# Designing a minibinder against a YdhG-like protein

A tyrosine stands in a loop of the target, offering both an aromatic face to pack against and a hydroxyl for hydrogen bonding. The target is a YdhG-like domain-containing protein from a Bacteroidales bacterium, and the binder is a helical protein of 86 residues. The structures are computer models, and every verdict on binding is a prediction drawn from their interfaces.

Target sequence: MYNKSKEVDIYINSFDGDVKAKLIEIRELIIENAPLSNECISYQMPTYKGNGPIVYFGGFKNHVSLFPTSNGIEAFEEELKEYKHSKGTVQFPVSKPLPIDLIKRIVLFRVKEDLEKGALNCYSKKKKLQ

Starting binder: MSEEERREILDRVIRRMIEEGKLSDDDLDDVIEVLIEVEEKYKEEEALDDLVKALMRAKSVREQVRLLKFLKDSPEPENIRRLLER

The predicted pose of the binder on its target:
């Protein structure tokens, strides 16, 4: 089905404890909501690409980060106010449950933007979310 | 410089930053965010090549971090090009 990257497997397995568990959760959320994406490593982080980059994520000592680009941050700014975030990044503390529904909606938003970018090029093959 | 060559160099820069272990987690988030933004906005321009060249010329990981954090709020091609003029 989905072609999981061995490099991302290696990346996630280099962590342990609660950080590793959260990285697995984020990975599965992205795959479920971006099933046509290609999983790889860029900037030493798991990366999901369609017509271009959709999202990245990474593990740190006390948080996991999602990089949904500035558009992804701007579109969800109100709901992201309870999290530490910047122009292109949001941090989820390892000490708290991940906001599953919010992450899902951010990924779906970015998938939609990626598909629309491909359609505007007019010469790119269309990709369906299903 | 090809897109693959740039990516390999940038991956090596980030790997070295991680391995040397002197960055706070927030600083590493910032550096990666800047790279994503520059690549997304300027991947078809000379500015991305200029950034890669400046990072290759930097004498230390600390200098590379300083260059990238300078660009965090001001990633315009003019500012990137200034990094090479030093």
């Amino acid at each position: 089905m989905y072609n999981k990257s061995k490099e991302v497997d290696i990346y996630i397995n280099s962590f342990d404890g609660d950080v590793k568990a959260k990285l697995i959760e984020i990975r599965e959320l992205i795959i479920e909501n971006a099933p046509l994406s290609n999983e790889c490593i860029s900037y030493q982080m798991p990366t999901y690409k369609g017509n271009g980059p959709i999202v990245y994520f990474g593990g740190f000592k006390n948080h996991v980060s999602l990089f949904p680009t500035s558009n992804g941050i701007e579109a969800f700014e109100e709901e992201l106010k309870e999290y530490k975030h910047s122009k292109g990044t949001v941090q989820f503390p390892v000490s708290k449950p991940l906001p599953i529904d919010l992450i899902k909606r951010i990924v779906l938003f970015r998938v939609k933007e990626d598909l629309e970018k491909g359609a505007l090029n007019c010469y790119s093959k269309k990709k369906k979310l299903q | 410089m090809s897109e693959e060559e740039r990516r390999e160099i940038l991956d090596r820069v980030i790997r070295r930053m991680i391995e040397e272990g002197k960055l706070s987690d927030d600083d590493l988030d910032d550096v990666i965010e800047v790279l994503i933004e520059v690549e997304e906005k300027y991947k078809e321009e000379e500015a991305l090549d200029d950034l890669v060249k400046a990072l290759m010329r930097a004498k230390s990981v600390r200098e590379q971090v300083r260059l990238l954090k300078f660009l965090k709020d001001s990633p315009e091609p003019e500012n990137i090009r200034r990094l090479l003029e030093r």

That tyrosine is the target's Tyr43, and the binder's first two helices meet it. Helix 2 also crosses the target's strands at Tyr56, Phe67 and Gln91 and reaches the loops carrying Phe60 and Gly88. Each round makes replacements in the binder and is compared with the parent sequence, the best design up to that point.

## 1. Ile14→Val + Leu28→Lys

Predicted affinity falls sharply. In the parent, Ile14 rests against the target's Tyr43 and Gln44, and Leu28 against its Phe60. Neither new residue keeps a stable contact, and the binder sits in a different orientation. Shortening one hydrophobic side chain and charging another probably removes support at separate parts of the site, though their shares cannot be separated.

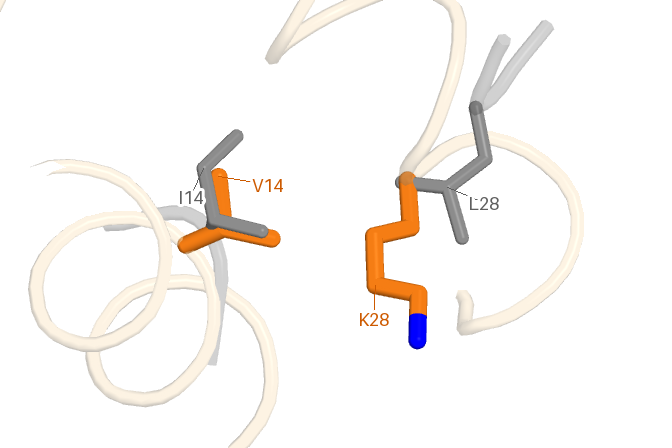
Ile14→Val + Leu28→Lys, with the old binder overlaid on the new pose, old side chains gray and new ones orange; target residues, blue in these close-ups, are too distant to appear. The close-ups each come from a single predicted structure, whose polar contacts are dashed; a bond that most other predictions lack is treated as absent in the text.

## 2. Glu40→Asp

The calculation favors this replacement, and it becomes the parent sequence. Glu40 only grazes the target's Thr69 and Lys117, whereas aspartate settles against Thr69. With the charge unchanged, the gain may come from a shorter, less flexible side chain fitting this edge of the site.

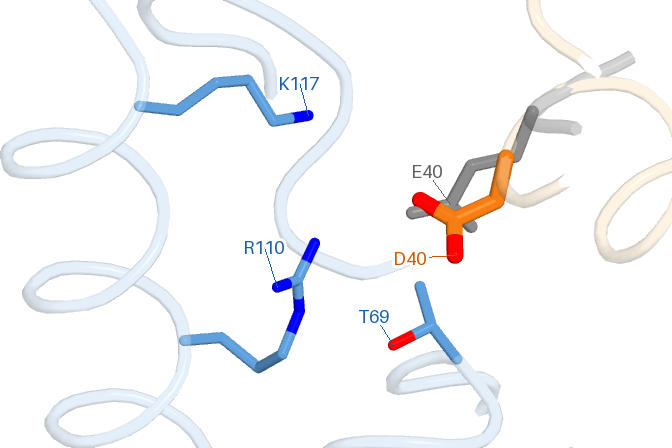
Glu40→Asp with target Thr69, Arg110 and Lys117.

## 3. Asp11→His + Ile32→Met

The pair ranks worse and is dropped. Asp11 hydrogen-bonds to the backbone of the target's Tyr43, while histidine merely brushes that loop. Met32 touches the same target residues as isoleucine, Met45 and Phe67. The lost bond is a plausible cause, but methionine's greater flexibility could also contribute.

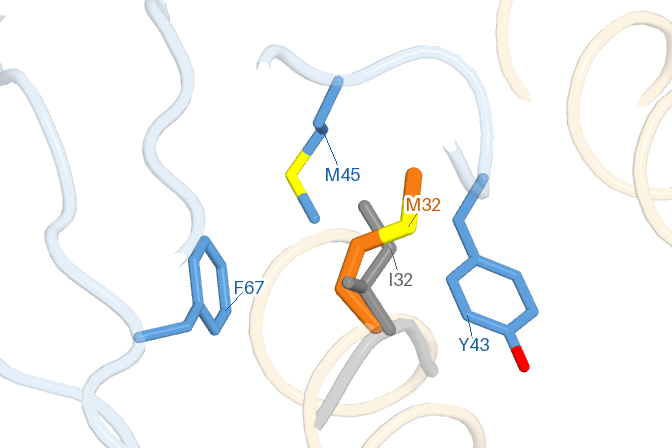
Ile32→Met with target Tyr43, Met45 and Phe67.

## 4. Lys41→Glu

This variant is predicted to bind worse, so Lys41 stays. The lysine hydrogen-bonds to the target's Ser70 and Asn71, and glutamate trades those bonds for a salt bridge with its Lys87. An ion pair with a mobile loop lysine may be worth less than the bonds it displaces.

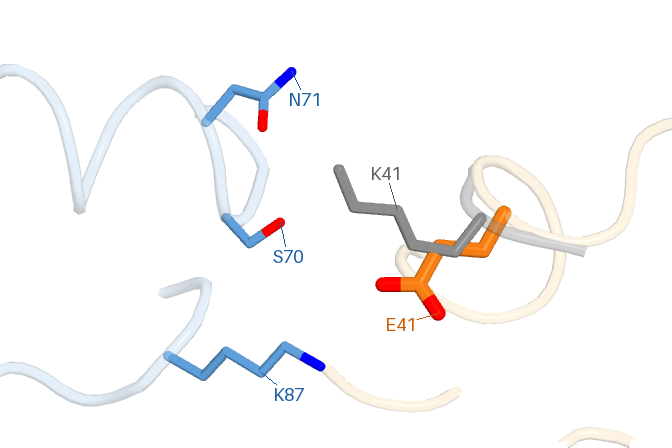
Lys41→Glu with target Ser70, Asn71 and Lys87.

## 5. Asp11→Thr

Threonine is disfavored by the calculation and is not kept. It leans on the target's Gln44 but gives up aspartate's hydrogen bond to the Tyr43 backbone. Together with the histidine variant, this suggests that position 11 needs to hydrogen-bond with this loop, and that contact alone is insufficient.

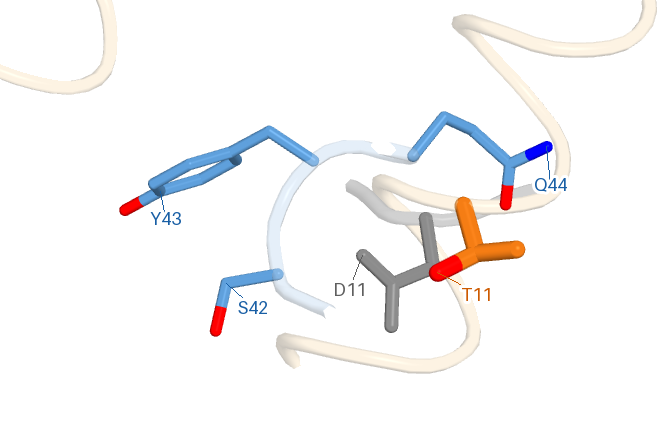
Asp11→Thr with target Ser42, Tyr43 and Gln44.

## 6. Ile36→Val

The ranking is essentially unchanged, and the parent keeps isoleucine. Ile36 lies against the target's Tyr43, Tyr56 and Phe67. Valine retains the tyrosines but no longer reaches Phe67, while the binder's Glu39 gains a hydrogen bond to Tyr56. This aromatic patch seems to tolerate a smaller branched side chain, perhaps helped by that new bond.

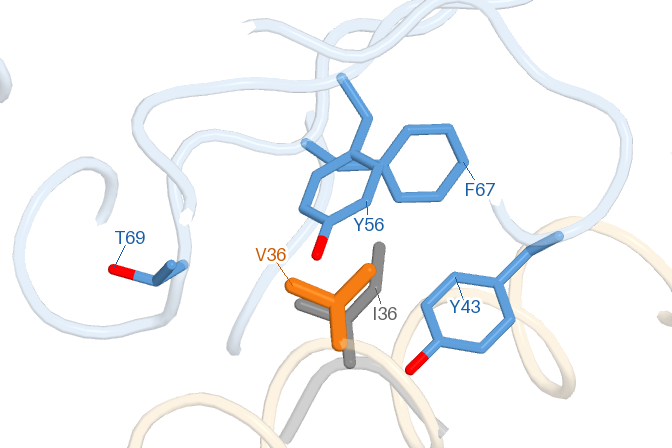
Ile36→Val with target Tyr43, Tyr56, Phe67 and Thr69.

## 7. Arg7→Ala + Asp25→Glu + Glu33→Pro + Asp40→Asn

Predicted affinity falls, and the set is discarded. Ala7 removes a positive charge near the target's Lys49, and Glu25 adds hydrogen bonds to its His63 and Asn62 backbone. However, Pro33 loses glutamate's bonds to the target's Ser86 and Thr89, and Asn40 loosens the contact with Thr69. Proline lacks the amide hydrogen a helix needs, so strain in helix 2 is a likely, though unisolated, cause.

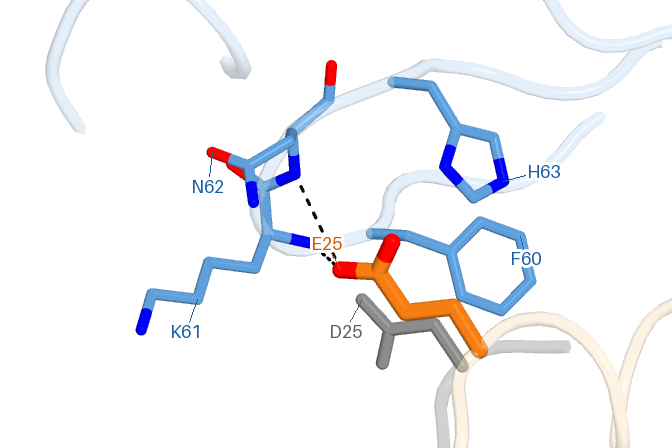
Asp25→Glu with target Phe60, Lys61, Asn62 and His63.

## 8. Asp29→Glu + Glu37→Ile

This combination ranks better and is the new parent sequence. Glu29 preserves aspartate's hydrogen bonds to the target's His63, Ser65 and Gln91, and its longer chain extends the packing from Phe60 to Phe67, Thr89 and Gln91. Ile37 exchanges a bond to the target's Ser70 for contact with Lys87. Broader packing without loss of the polar network at 29 could explain the gain, but either replacement may contribute.

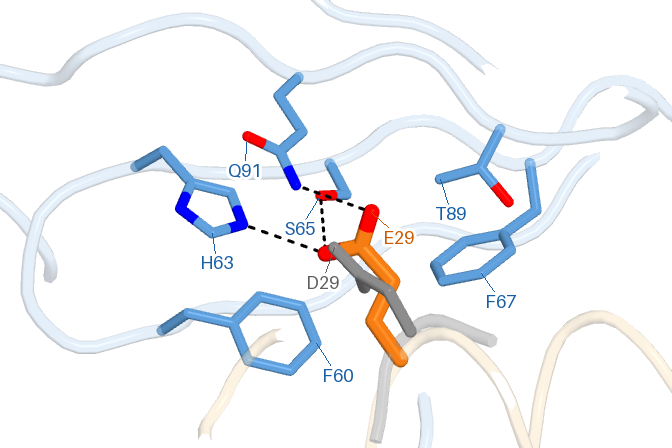
Asp29→Glu with target Phe60, His63, Ser65, Phe67, Thr89 and Gln91.

## 9. Glu33→Met

Predicted affinity holds steady, and Glu33 remains. Glutamate hydrogen-bonds to the target's Ser86 and Thr89 and to the backbone of Gly88 and Thr89. Methionine simply lies along Ser86, Lys87 and Gly88. Those bonds may bring little net benefit, since a carboxylate must shed water to form them.

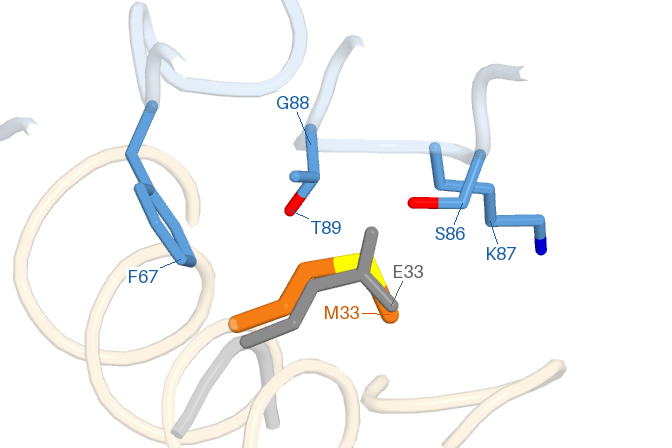
Glu33→Met with target Phe67, Ser86, Lys87, Gly88 and Thr89.

## 10. Asp11→Ser + Glu33→Ser

The serines rank level with the parent and are not adopted. Ser11 keeps the hydrogen bond that Asp11 now makes to the target's Gln44, consistent with a need for bonding there. Ser33 hardly reaches the target's Ser86–Thr89 stretch, but the binder's Glu29 picks up a bond to Thr89, which may compensate.

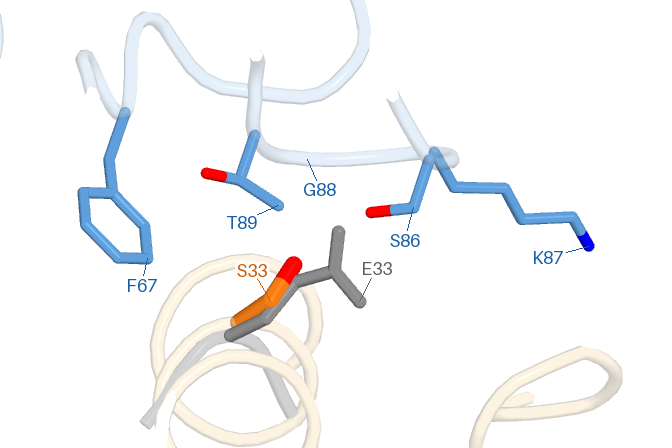
Glu33→Ser with target Phe67, Ser86, Lys87, Gly88 and Thr89.

## 11. Lys72→Pro

The calculation disfavors this replacement, leaving the parent in place. Lys72, in helix 4, only skims the target's Ser86, and proline makes no lasting contact. So small a local loss explains little. Proline may instead disturb the helix, and the binder's Asp26 does lose its hydrogen bond to the target's Gln91.

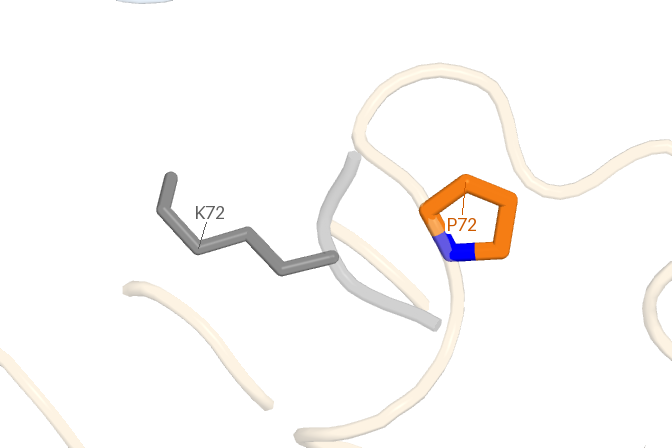
Lys72→Pro, with the old binder overlaid on the new pose and no target residue near enough to draw.

## 12. Glu29→Lys + Asp40→Ser + Leu48→Phe + Lys72→Met

Predicted binding is about the same, so none of these is carried forward. Lys29 still lies against the target's Phe60, Phe67 and Thr89, but bonds to Ser86 in place of His63, Ser65 and Gln91. Ser40 keeps the contact with target Thr69, while Phe48 and Met72 stay peripheral. The binder's Asp26 also loses its links to target Lys84 and Gln91. The contacts do not explain why these losses cost so little, though a long chain at 29 may matter more than its charge.

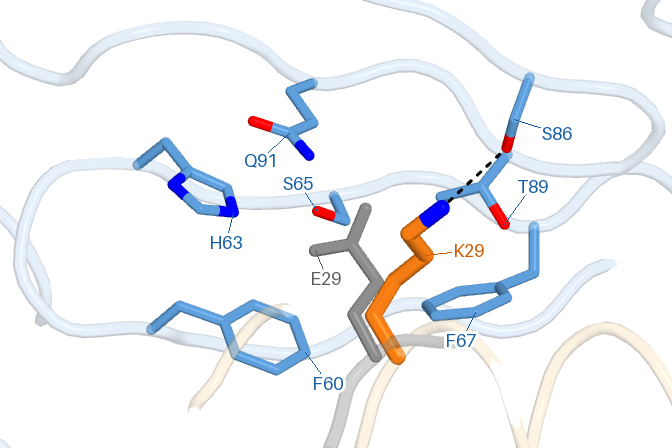
Glu29→Lys with target Phe60, His63, Ser65, Phe67, Ser86, Thr89 and Gln91.

## 13. Glu39→Leu

Leucine ranks worse and is set aside. It packs against the target's Tyr43 but cannot reproduce glutamate's hydrogen bond to it. The binder's Leu35 also leaves that tyrosine, and Asp26 loses target Lys84 and Gln91, despite new contacts from helix 1. A polar partner for Tyr43 may help hold helix 2 in position.

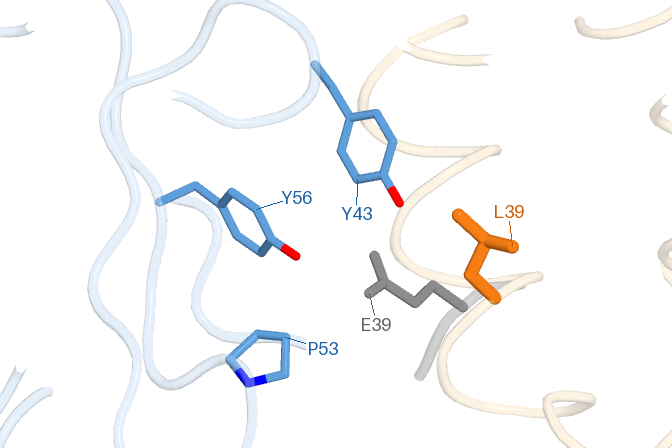
Glu39→Leu with target Tyr43, Pro53 and Tyr56.

## 14. Leu10→Ala + Arg15→Lys + Leu35→Ile + Leu48→Phe

Predicted affinity rises, and this design becomes the parent sequence. Ala10 and Ile35 both maintain contact with the target's Tyr43, while Phe48, like leucine, just brushes it. Lys15 rests on target Gln44, which arginine only grazed. The binder's Asp11 gains hydrogen bonds to the backbone of both target residues. The reshaped surface may let helix 1 sit more snugly on the loop, but no single replacement can be credited.

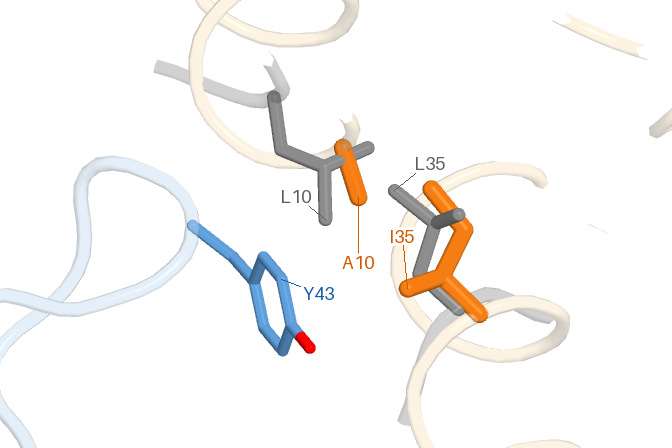
Leu35→Ile and Leu10→Ala with target Tyr43.

## 15. Glu3→Arg + Ile37→Glu

The calculation finds little difference, and the parent stands. Position 3 has no stable target contact with either side chain. Ile37 lies on the target's Lys87 and Gly88, whereas glutamate touches Thr69 and Gly88 and hydrogen-bonds to Ser70. Both chemistries appear acceptable here, which hints that Glu29 mattered more in round 8.

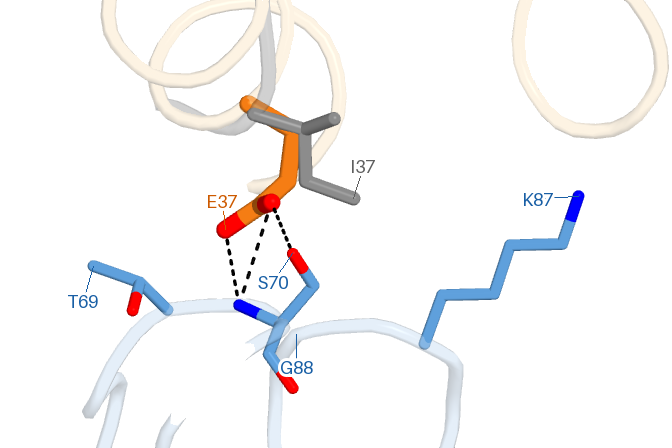
Ile37→Glu with target Thr69, Ser70, Lys87 and Gly88.

## 16. Lys15→Tyr + Glu33→Thr + Asp40→Gln + Asp73→Tyr

This set ranks alongside the parent and is not retained. Tyr15 keeps the contact with target Gln44. Thr33 still touches the target's Gly88 and bonds to Thr89, but loses glutamate's other bonds. Gln40 shifts from target Thr69 to Pro53, and Tyr73 gives up a backbone hydrogen bond to Lys87. New packing by the binder's Ile32 on Phe67 and Glu39 on Tyr43 may offset these losses.

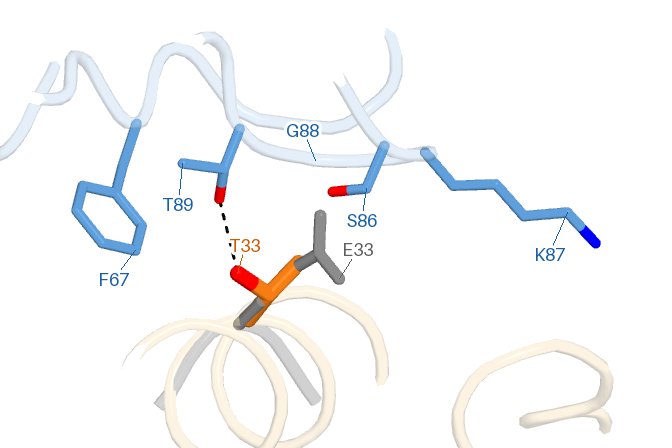
Glu33→Thr with target Phe67, Ser86, Lys87, Gly88 and Thr89.

## The resulting design

The best design is the one from round 14, carrying Leu10→Ala + Arg15→Lys + Asp29→Glu + Leu35→Ile + Glu37→Ile + Glu40→Asp + Leu48→Phe. It is predicted to bind far better than the starting binder, and its interface is modeled with confidence.

Final binder: MSEEERREIADRVIKRMIEEGKLSDDDLEDVIEVIIIVEDKYKEEEAFDDLVKALMRAKSVREQVRLLKFLKDSPEPENIRRLLER

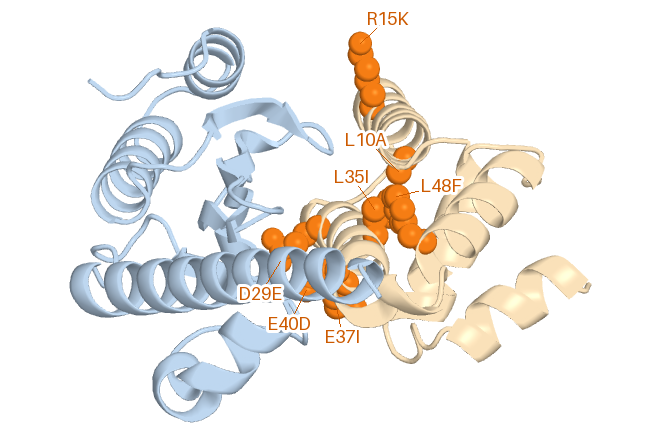
The whole final complex, with the target pale blue, the binder pale orange and side chains that differ from the start as orange spheres.

## What this target wants from a binder

The predictions favor a mixed surface around the target's Tyr43 and Gln44. Binder positions 10, 14 and 35 supply nonpolar packing, position 11 a small hydrogen-bonding side chain such as aspartate or serine, and position 39 a glutamate that bonds to the tyrosine. Isoleucine or valine at 36 suits the target's neighboring aromatic patch.

Across the target's strands, the favored design has a long side chain at binder position 29, where glutamate packs on Phe60 and Phe67 while bonding to His63, Ser65 and Gln91. Aspartate is preferred to glutamate at binder position 40, though serine and glutamine pass in combinations, and lysine is preferred to glutamate at 41. Positions 33 and 37 accept both polar and nonpolar residues.

The calculations argue against shrinking the binder's Ile14 while charging Leu28, against replacements at 11 or 39 that give up hydrogen bonding, and against proline in the helices facing the target.